Antibody edits against a ubiquitin-like domain-containing protein

The target was a ubiquitin-like domain-containing protein from Osteoglossocephalai: KGTTSVKTLAEYGVRSGSTVIVLVTEPGPIQVFLKTVNGTIHTYEITPGETVSEFKRKVFNKERVAVDQQRLIYEGRQMEDGKKLEDYDVTNESTIFLTLRLRGG

The starting antibody Fv, numbered sequentially along each chain, was: VH: EVQLVQSGAEVKKPGASVKVSCKASGYTFTRYAIHWVRQAPGQGLEWIGYIKPRKGTTTYRRKFQGRVTMTADTSTSTVYMELSSLRSEDTAVYYCARRGTPSTSPGLKVYWGQGTLVTVSS VL: DVQVTQSPSSLSASVGDRVTITCRSSQSIDYYIPRHLFSWYLHKPGKAPQLLIYEASKRASGVPDRFSGSGSGTDFTLTISSLQPEDFATYYCQQFNIRTITFGQGTKVEIK

Predicted structure:
Amino acid sequence: KGTTSVKTLAEYGVRSGSTVIVLVTEPGPIQVFLKTVNGTIHTYEITPGETVSEFKRKVFNKERVAVDQQRLIYEGRQMEDGKKLEDYDVTNESTIFLTLRLRGG
Amino acid sequence: EVQLVQSGAEVKKPGASVKVSCKASGYTFTRYAIHWVRQAPGQGLEWIGYIKPRKGTTTYRRKFQGRVTMTADTSTSTVYMELSSLRSEDTAVYYCARRGTPSTSPGLKVYWGQGTLVTVSS
Amino acid sequence: DVQVTQSPSSLSASVGDRVTITCRSSQSIDYYIPRHLFSWYLHKPGKAPQLLIYEASKRASGVPDRFSGSGSGTDFTLTISSLQPEDFATYYCQQFNIRTITFGQGTKVEIK
Repeated sequence: KGTTSVKTLAEYGVRSGSTVIVLVTEPGPIQVFLKTVNGTIHTYEITPGETVSEFKRKVFNKERVAVDQQRLIYEGRQMEDGKKLEDYDVTNESTIFLTLRLRGG
Repeated sequence: EVQLVQSGAEVKKPGASVKVSCKASGYTFTRYAIHWVRQAPGQGLEWIGYIKPRKGTTTYRRKFQGRVTMTADTSTSTVYMELSSLRSEDTAVYYCARRGTPSTSPGLKVYWGQGTLVTVSS
Repeated sequence: DVQVTQSPSSLSASVGDRVTITCRSSQSIDYYIPRHLFSWYLHKPGKAPQLLIYEASKRASGVPDRFSGSGSGTDFTLTISSLQPEDFATYYCQQFNIRTITFGQGTKVEIK
């Protein structure tokens, strides 16, 4: 019994005397671009299943724009904190626009 | 291993349409756009557009707007590029391609299909 | 669409030569091409294009260190420090815009 962590498609695994196909798949990060408020473009890595809230935290760390002031626009839609980036069909090479909230929010 | 496998060569008459397929494997199909690029004999590389497979979102080069349609079938991990109203100048090798990311390999790599020759002749 | 223009269109060189190819943006609204959106490709007949340089100056996977890229703003340069027999090919610059990709018209590097 090893310490190896394995993600599998098979729920039923008997190692000795049985064939168990163990598929180790970890979707790698993708790269997206952020067009900042001053028009520059910066690169971000997006982990699988990343939420808009998590991404806004990355943006805060790099761009120094407070999370509650960030308005992220992708393909004409404002991205909601409770959603995942993939819910907006964000893919590798996607460009997300950073604007500032006009309301004191 | 990431692979993009395209459909075979096509010979078409002017005014017809052609539909080229590109079957992807070895990665999470919906996380990457698929780009189409062509090269006519003696000419340079020309970007046609891309499709994002999950929802079928497309962006086409203006020159091809109205003549190109890209679709995706996530159940088969296949993208299609259809070009209509063919002219002799559409004779080219058509490639599908997907970009990698630096964090998934030593350096960035672009993955290409093997190419599909489309010949338009009367 | 943003256009980029390569110079020269072709050149003849010998093994061992230093080769320089330039690419310039043709659009005034993007007088500055972001470095991370700029790439160089190599293409040989019968083969798919090969990425050489991305983010203006970073070598792609498996690309020898004789290839280097530089530049910013509207002007970008690919340099091959000592041309090898396998480097005779056509080279393309590429700009990735937010919505589109533009290739330069190509530079054919031929054996002298």

All structures and changes in binding described here were predicted by computation, and none was measured.

1. The first mutant carried heavy-chain Y32L, in CDR-H1, where the tyrosine had rested against target Ile30 and Asn92. It was far inferior to the starting design by the score. No reliable complex emerged, so its contacts were unknown. Leucine is hydrophobic, but probably could not replace the broad face of the ring.

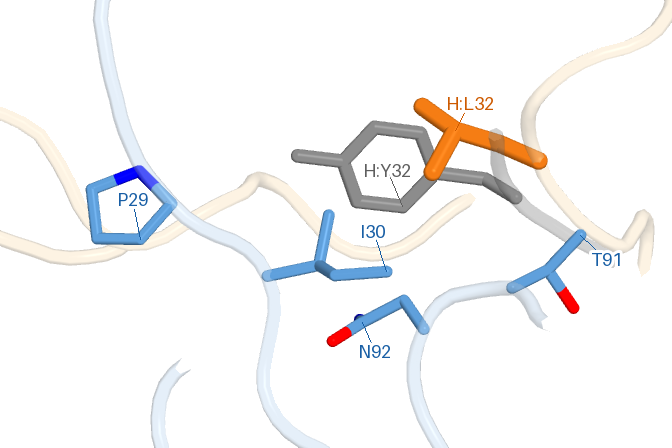
Heavy-chain Y32L is shown with target Pro29, Ile30, Thr91 and Asn92, with the old side chain gray, the new one orange and target residues blue. Throughout, dashed lines are the polar contacts of just the one model drawn; the discussion ignores those that don't recur across predictions.

2. Heavy-chain R54Q/T57N altered CDR-H2, where Arg54 had hydrogen-bonded to the backbone of target Glu86 and Thr57 had grazed target Asp89. By the score, the pair was far inferior to the running best, still the starting design. The antibody could not be placed with confidence. Losing a positive charge beside acidic residues was a plausible cause, although the edits were not separated.

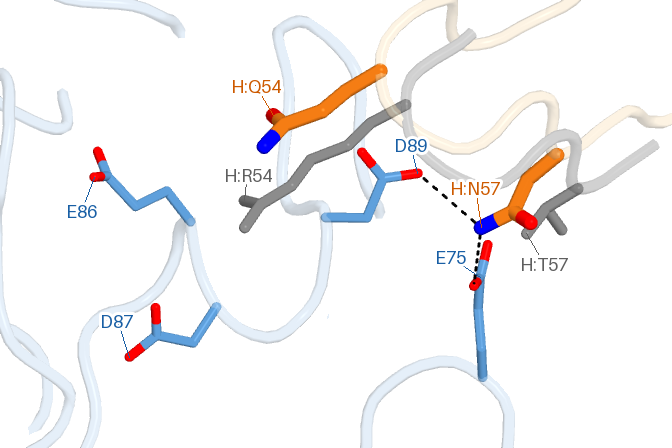
Heavy-chain R54Q/T57N appears beside target Glu75, Glu86, Asp87 and Asp89.

3. Heavy-chain R54H changed only the arginine that bonded to the backbone of target Glu86. This mutant was inferior by the score, and its binding geometry was uncertain. Histidine, shorter and mostly neutral, presumably suited the acidic patch less well.

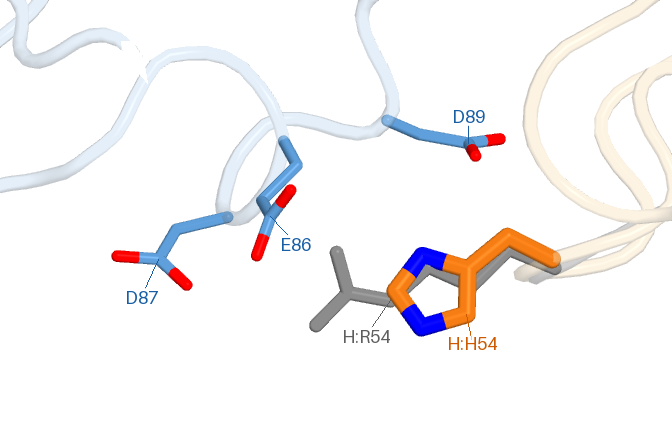
Target Glu86, Asp87 and Asp89 are drawn around heavy-chain R54H.

4. In CDR-H3, heavy-chain P102N replaced a proline that had only brushed target Gln31. The score was about level, and the edit was not kept. Asn102 found no stable partner, the antibody settled differently, and heavy-chain Thr101 lost contact with target Ile30. The proline ring seemed dispensable in this design.

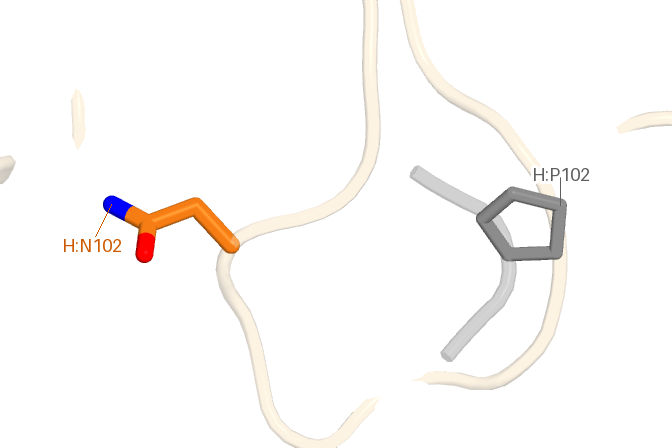
Heavy-chain P102N is shown with the old binder laid onto the new pose and no target residue near enough to draw.

5. Heavy-chain R31K/K52R exchanged basic residues. Arg31 had lain against target Ile30 and Pro48, bonded to the Gly28 backbone and shared a backbone hydrogen bond with Asn92. Lys52 had hydrogen-bonded to target Tyr74 and Ser94, formed a salt bridge with Glu75 and touched Thr91. The result was far inferior by the score, with no trustworthy structure. Since charge was preserved, side-chain shape probably mattered at one or both sites.

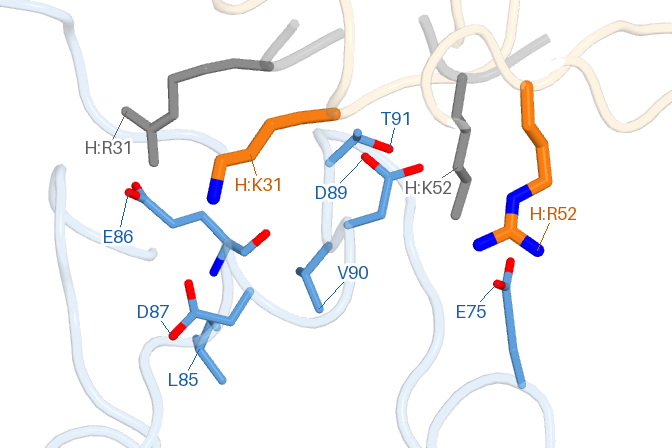
Heavy-chain R31K/K52R is laid onto the earlier pose, near target Glu75, Glu86, Asp89 and Thr91.

6. Heavy-chain R99G came with light-chain H36V. Arg99 had packed and formed a salt bridge with target Glu93, while its backbone bonded to Asn92. His36 had contacted target Phe33 and Ile41 and bonded to the Ile41 backbone. The combination proved inferior by the score and gave no dependable placement. Lost polar contacts or a loop loosened by glycine could have contributed.

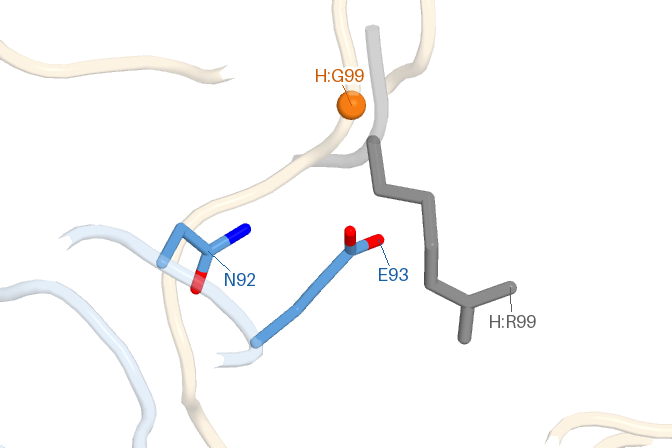
Heavy-chain R99G is superimposed on the earlier pose beside target Asn92 and Glu93.

7. Heavy-chain Y32L/K52N replaced the ring lying on target Ile30 and Asn92 and the lysine that reached target Tyr74, Glu75, Thr91 and Ser94. The score rated it far inferior, and the complex remained uncertain. Y32L alone had already caused a large drop, so little could be inferred about Asn52.

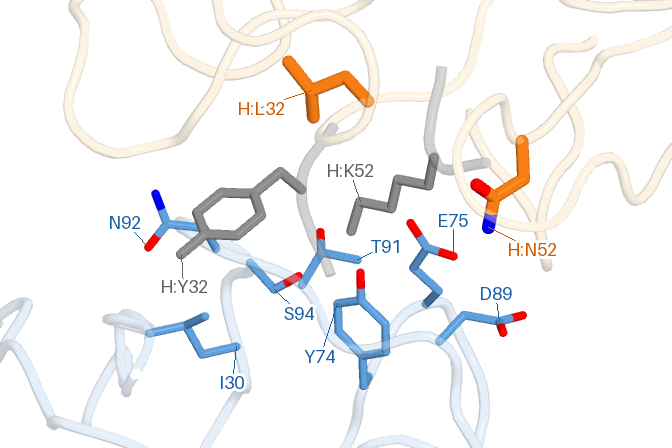
Heavy-chain Y32L/K52N is shown with target residues including Ile30, Tyr74, Glu75 and Asn92.

8. Heavy-chain R31Y/K55R came next. Arg31 had contacted target Gly28, Ile30, Pro48 and Asn92, while Lys55 had bonded to the backbone of target Asp87 and leaned on Asp89. Superior by the score, this mutant became the running best. Tyr31 gave up the bond to target Gly28, kept the other contacts and added packing with Pro27. Arg55 retained the lysine's contacts. Elsewhere, heavy-chain Arg54 gained a salt bridge to target Glu86, and light-chain Phe96 met target Glu93. An aromatic ring plausibly suited the proline-rich surface, but neither edit could be credited alone.

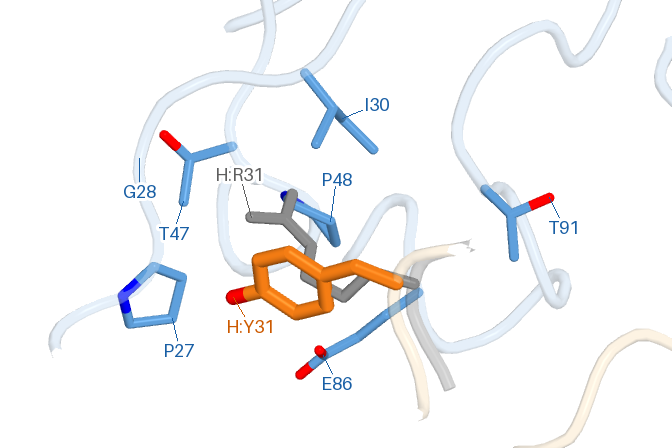
Heavy-chain R31Y appears among target residues including Pro27, Gly28, Ile30 and Pro48.

9. Heavy-chain R54Y/R55K restored the original lysine beside target Asp87 and Asp89 and replaced Arg54, which now held target Glu86 through packing, a salt bridge and a hydrogen bond to its backbone. Against the new running best, it was far inferior by the score. No convincing arrangement was predicted. Because lysine had made the same contacts as arginine at position 55, the charge lost at 54 was the likelier cause.

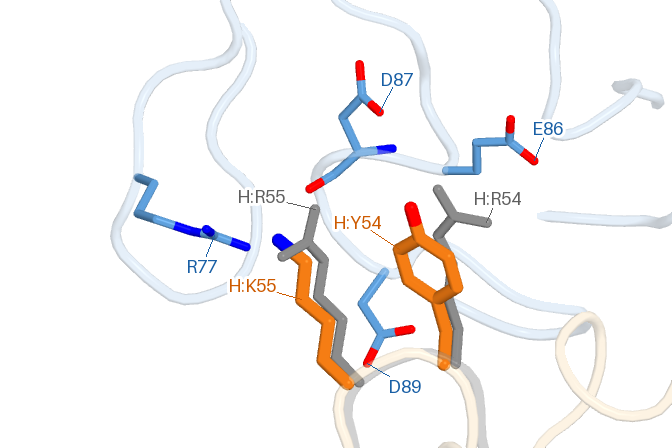
Heavy-chain R54Y/R55K is laid onto the earlier pose with target Arg77, Glu86, Asp87 and Asp89.

10. Heavy-chain T101V changed a CDR-H3 residue that, in the running best, only skimmed target Gln31. The mutant was far superior by the score and was carried forward. Val101 nestled against target Pro29, Ile30 and Glu45, suggesting that a methyl suited this largely nonpolar spot better than a hydroxyl. Heavy-chain Tyr32 gained a hydrogen bond to the backbone of target Pro29, and heavy-chain His35 gained one to target Glu93. Some contacts disappeared, including the salt bridge from heavy-chain Arg99 to that glutamate.

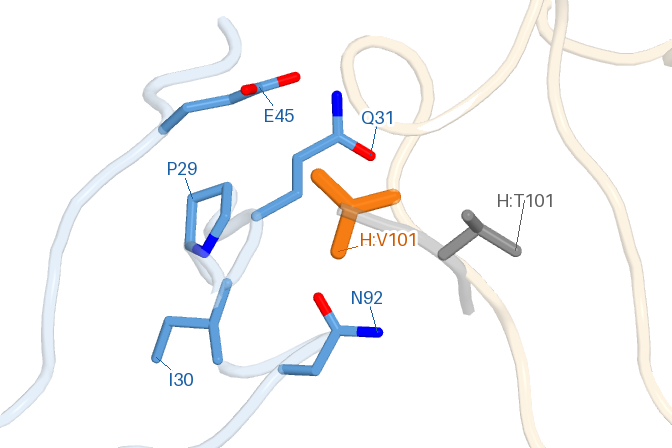
Heavy-chain T101V is shown with target Pro29, Ile30, Gln31, Glu45 and Asn92.

11. Heavy-chain R99H replaced an arginine that now hydrogen-bonded to target Gln31, lay against Glu93 and bonded through its backbone to Asn92. The outcome was inferior by the score. His99 touched and hydrogen-bonded to target Glu93 but lost the other partners, and heavy-chain His35 lost its hold on that glutamate. The shorter side chain apparently could not sustain the same polar network.

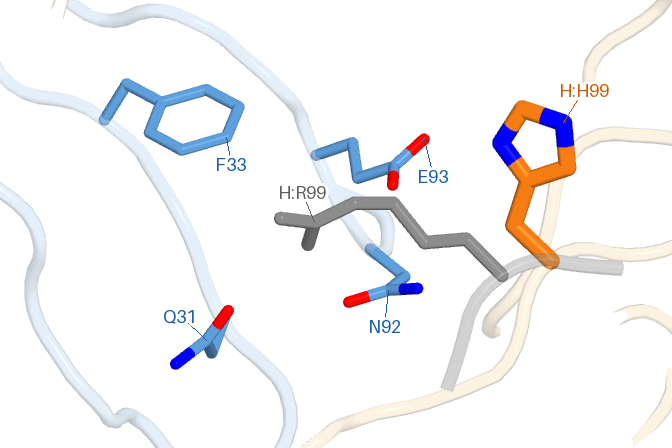
Target Gln31, Phe33, Asn92 and Glu93 are drawn with heavy-chain R99H.

12. Heavy-chain R54L/S103D replaced Arg54, by now salt-bridged to target Glu86 and Asp89, and Ser103, whose side chain and backbone both bonded to target Glu45. By the score it was far inferior, and no clear binding mode emerged. Either edit could have hurt, since one removed a positive charge near carboxylates and the other put a negative charge near a glutamate.

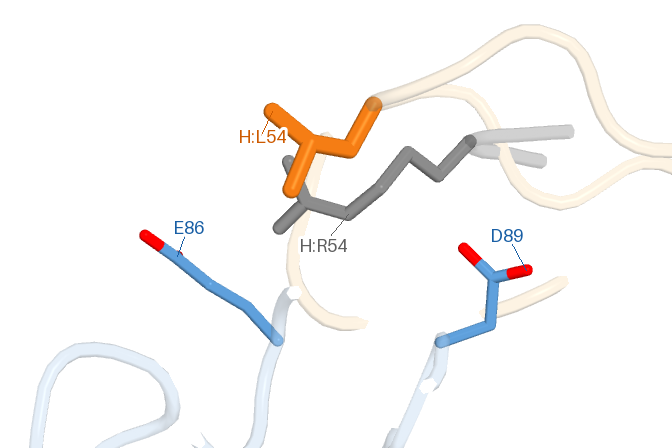
Heavy-chain R54L is shown beside target Glu86 and Asp89.

13. Light-chain H36V was tried alone. This CDR-L1 histidine had sat against target Ile41 and Thr43 and bonded to the Ile41 backbone. The edit left the design inferior by the score. Valine kept both packing partners but lost the hydrogen bond, a likely reason for the decline, although heavy-chain contacts also rearranged.

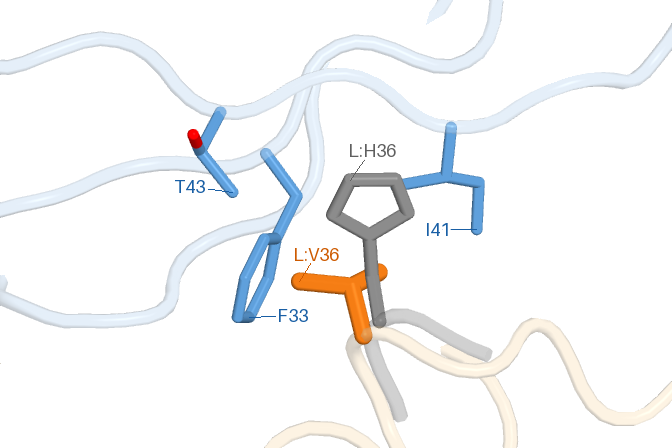
Light-chain H36V appears with target Phe33, Ile41 and Thr43.

14. Heavy-chain T28I altered a CDR-H1 threonine in marginal contact with target Thr3. The score was essentially unchanged, so the running best stood. Ile28 lay against target Pro27, a contact perhaps too peripheral to matter.

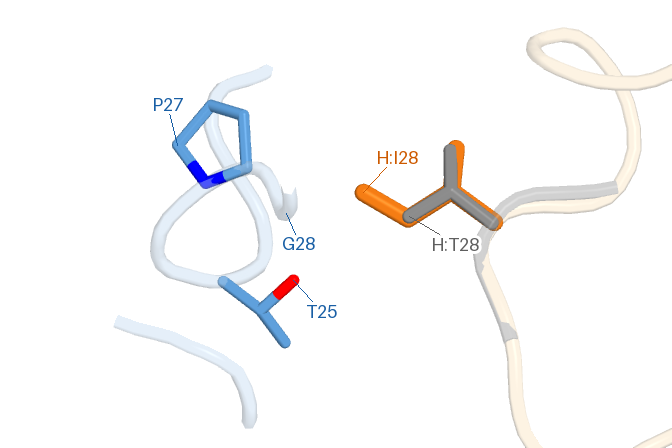
Heavy-chain T28I is shown near target Thr25, Pro27 and Gly28, with the old binder laid onto the new pose.

15. Heavy-chain R54H was tried in the current background, where the arginine paired with target Glu86 and Asp89. It was again inferior by the score. His54 made only glancing contact with target Asp89, and heavy-chain Lys52 lost its salt bridge to that residue. This supported the inference that the acidic patch favored a long, positive side chain.

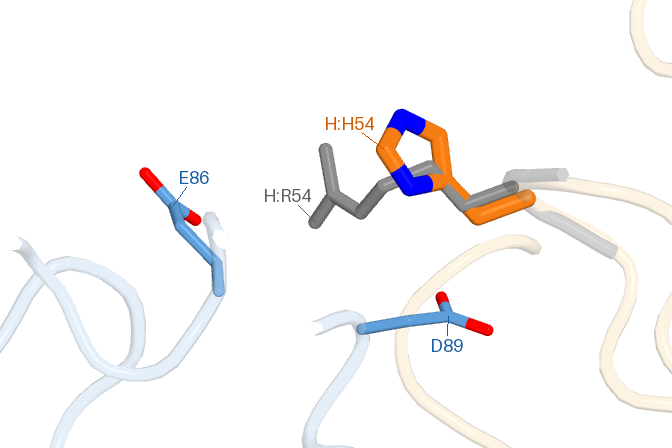
Heavy-chain R54H is drawn next to target Glu86 and Asp89.

16. Heavy-chain T28N/S103L changed the threonine that grazed target Thr3 and the serine that bonded to target Glu45. The pair was far inferior by the score. The antibody moved, Asn28 merely brushed target Glu26 and Pro27, and Leu103 had no lasting contact. Heavy-chain His35 also parted from target Glu93. Losing the serine's bonds seemed the likelier cause, as position 28 had tolerated isoleucine, but neither edit was isolated.

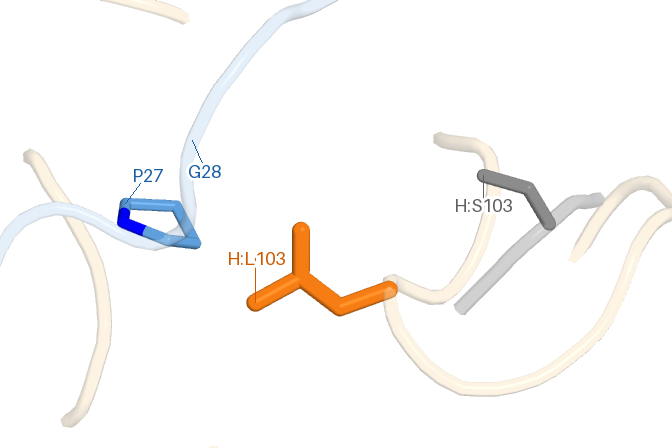
Heavy-chain S103L is shown with target Pro27 and Gly28, with the old binder superimposed on the new pose.

17. Heavy-chain A33Y enlarged a CDR-H1 residue that had scarcely reached target Glu93. The mutant was comparable by the score and was not retained. Tyr33 spread across target Thr91, Asn92 and Glu93, while heavy-chain Lys52 lost contact with target Thr91 and heavy-chain Arg54 lost its salt bridge to target Glu86. Gains and losses may have cancelled.

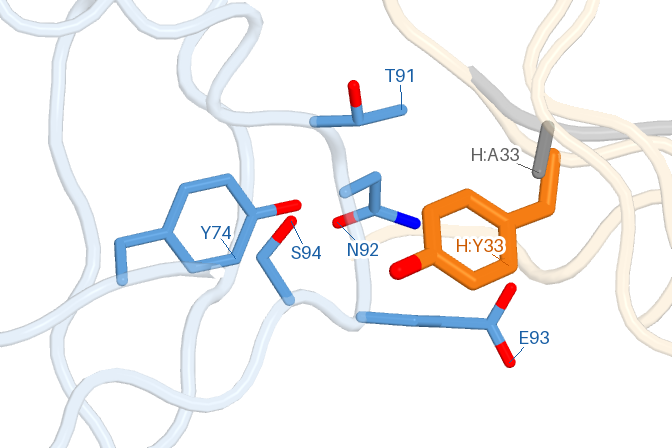
Heavy-chain A33Y appears with target Tyr74, Thr91, Asn92, Glu93 and Ser94.

18. Heavy-chain T28I was combined with light-chain P34M. The threonine had lightly touched target Thr3, and the proline had rested on target Ile41. The score hardly moved, and neither edit was kept. Ile28 again met target Pro27, Met34 found no consistent partner, and heavy-chain Arg54 lost its salt bridge to target Glu86. The contacts did not clearly explain the even result.

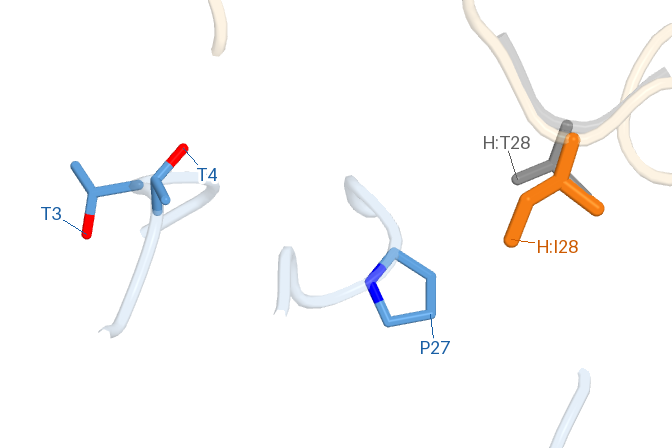
Heavy-chain T28I is shown with target Thr3, Thr4 and Pro27.

The best design overall carried heavy-chain R31Y/K55R/T101V, had a confidently predicted interface and was far superior to the start by the score: VH: EVQLVQSGAEVKKPGASVKVSCKASGYTFTYYAIHWVRQAPGQGLEWIGYIKPRRGTTTYRRKFQGRVTMTADTSTSTVYMELSSLRSEDTAVYYCARRGVPSTSPGLKVYWGQGTLVTVSS VL: DVQVTQSPSSLSASVGDRVTITCRSSQSIDYYIPRHLFSWYLHKPGKAPQLLIYEASKRASGVPDRFSGSGSGTDFTLTISSLQPEDFATYYCQQFNIRTITFGQGTKVEIK

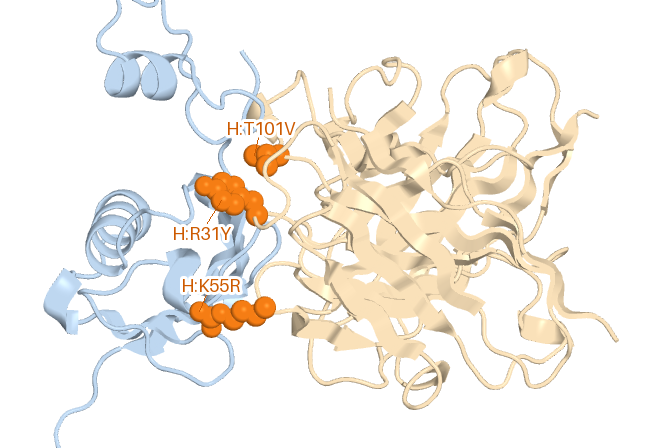
The whole final complex is shown with the target pale blue, the binder pale orange and the side chains that differ from the start as orange spheres.

The predictions favored nonpolar packing around target Pro27, Pro29, Ile30 and Pro48. Heavy-chain Val101 gave the clearest gain there, heavy-chain Tyr32 was much preferred to leucine, and heavy-chain Tyr31 belonged to a favorable pair of edits. Facing target Glu75, Glu86, Asp87 and Asp89, they favored long, positive side chains: heavy-chain Lys52, Arg54 and Arg55, with the firmest evidence for Arg54.

They also favored keeping hydrogen-bonding residues: heavy-chain Arg99 by target Gln31 and Asn92, light-chain His36 at the backbone of target Ile41 and, less certainly, heavy-chain Ser103 at target Glu45. Heavy-chain His35 bonded to target Glu93, and light-chain Leu37 and Phe96 covered target Phe33, but these were never varied.

By these predictions, the changes to avoid were removing the charge at heavy-chain 54, shortening heavy-chain Arg99 and trading a side chain's hydrogen bond for packing alone at light-chain 36. Extra bulk at heavy-chain 28 or 33 added contact without improving predicted binding.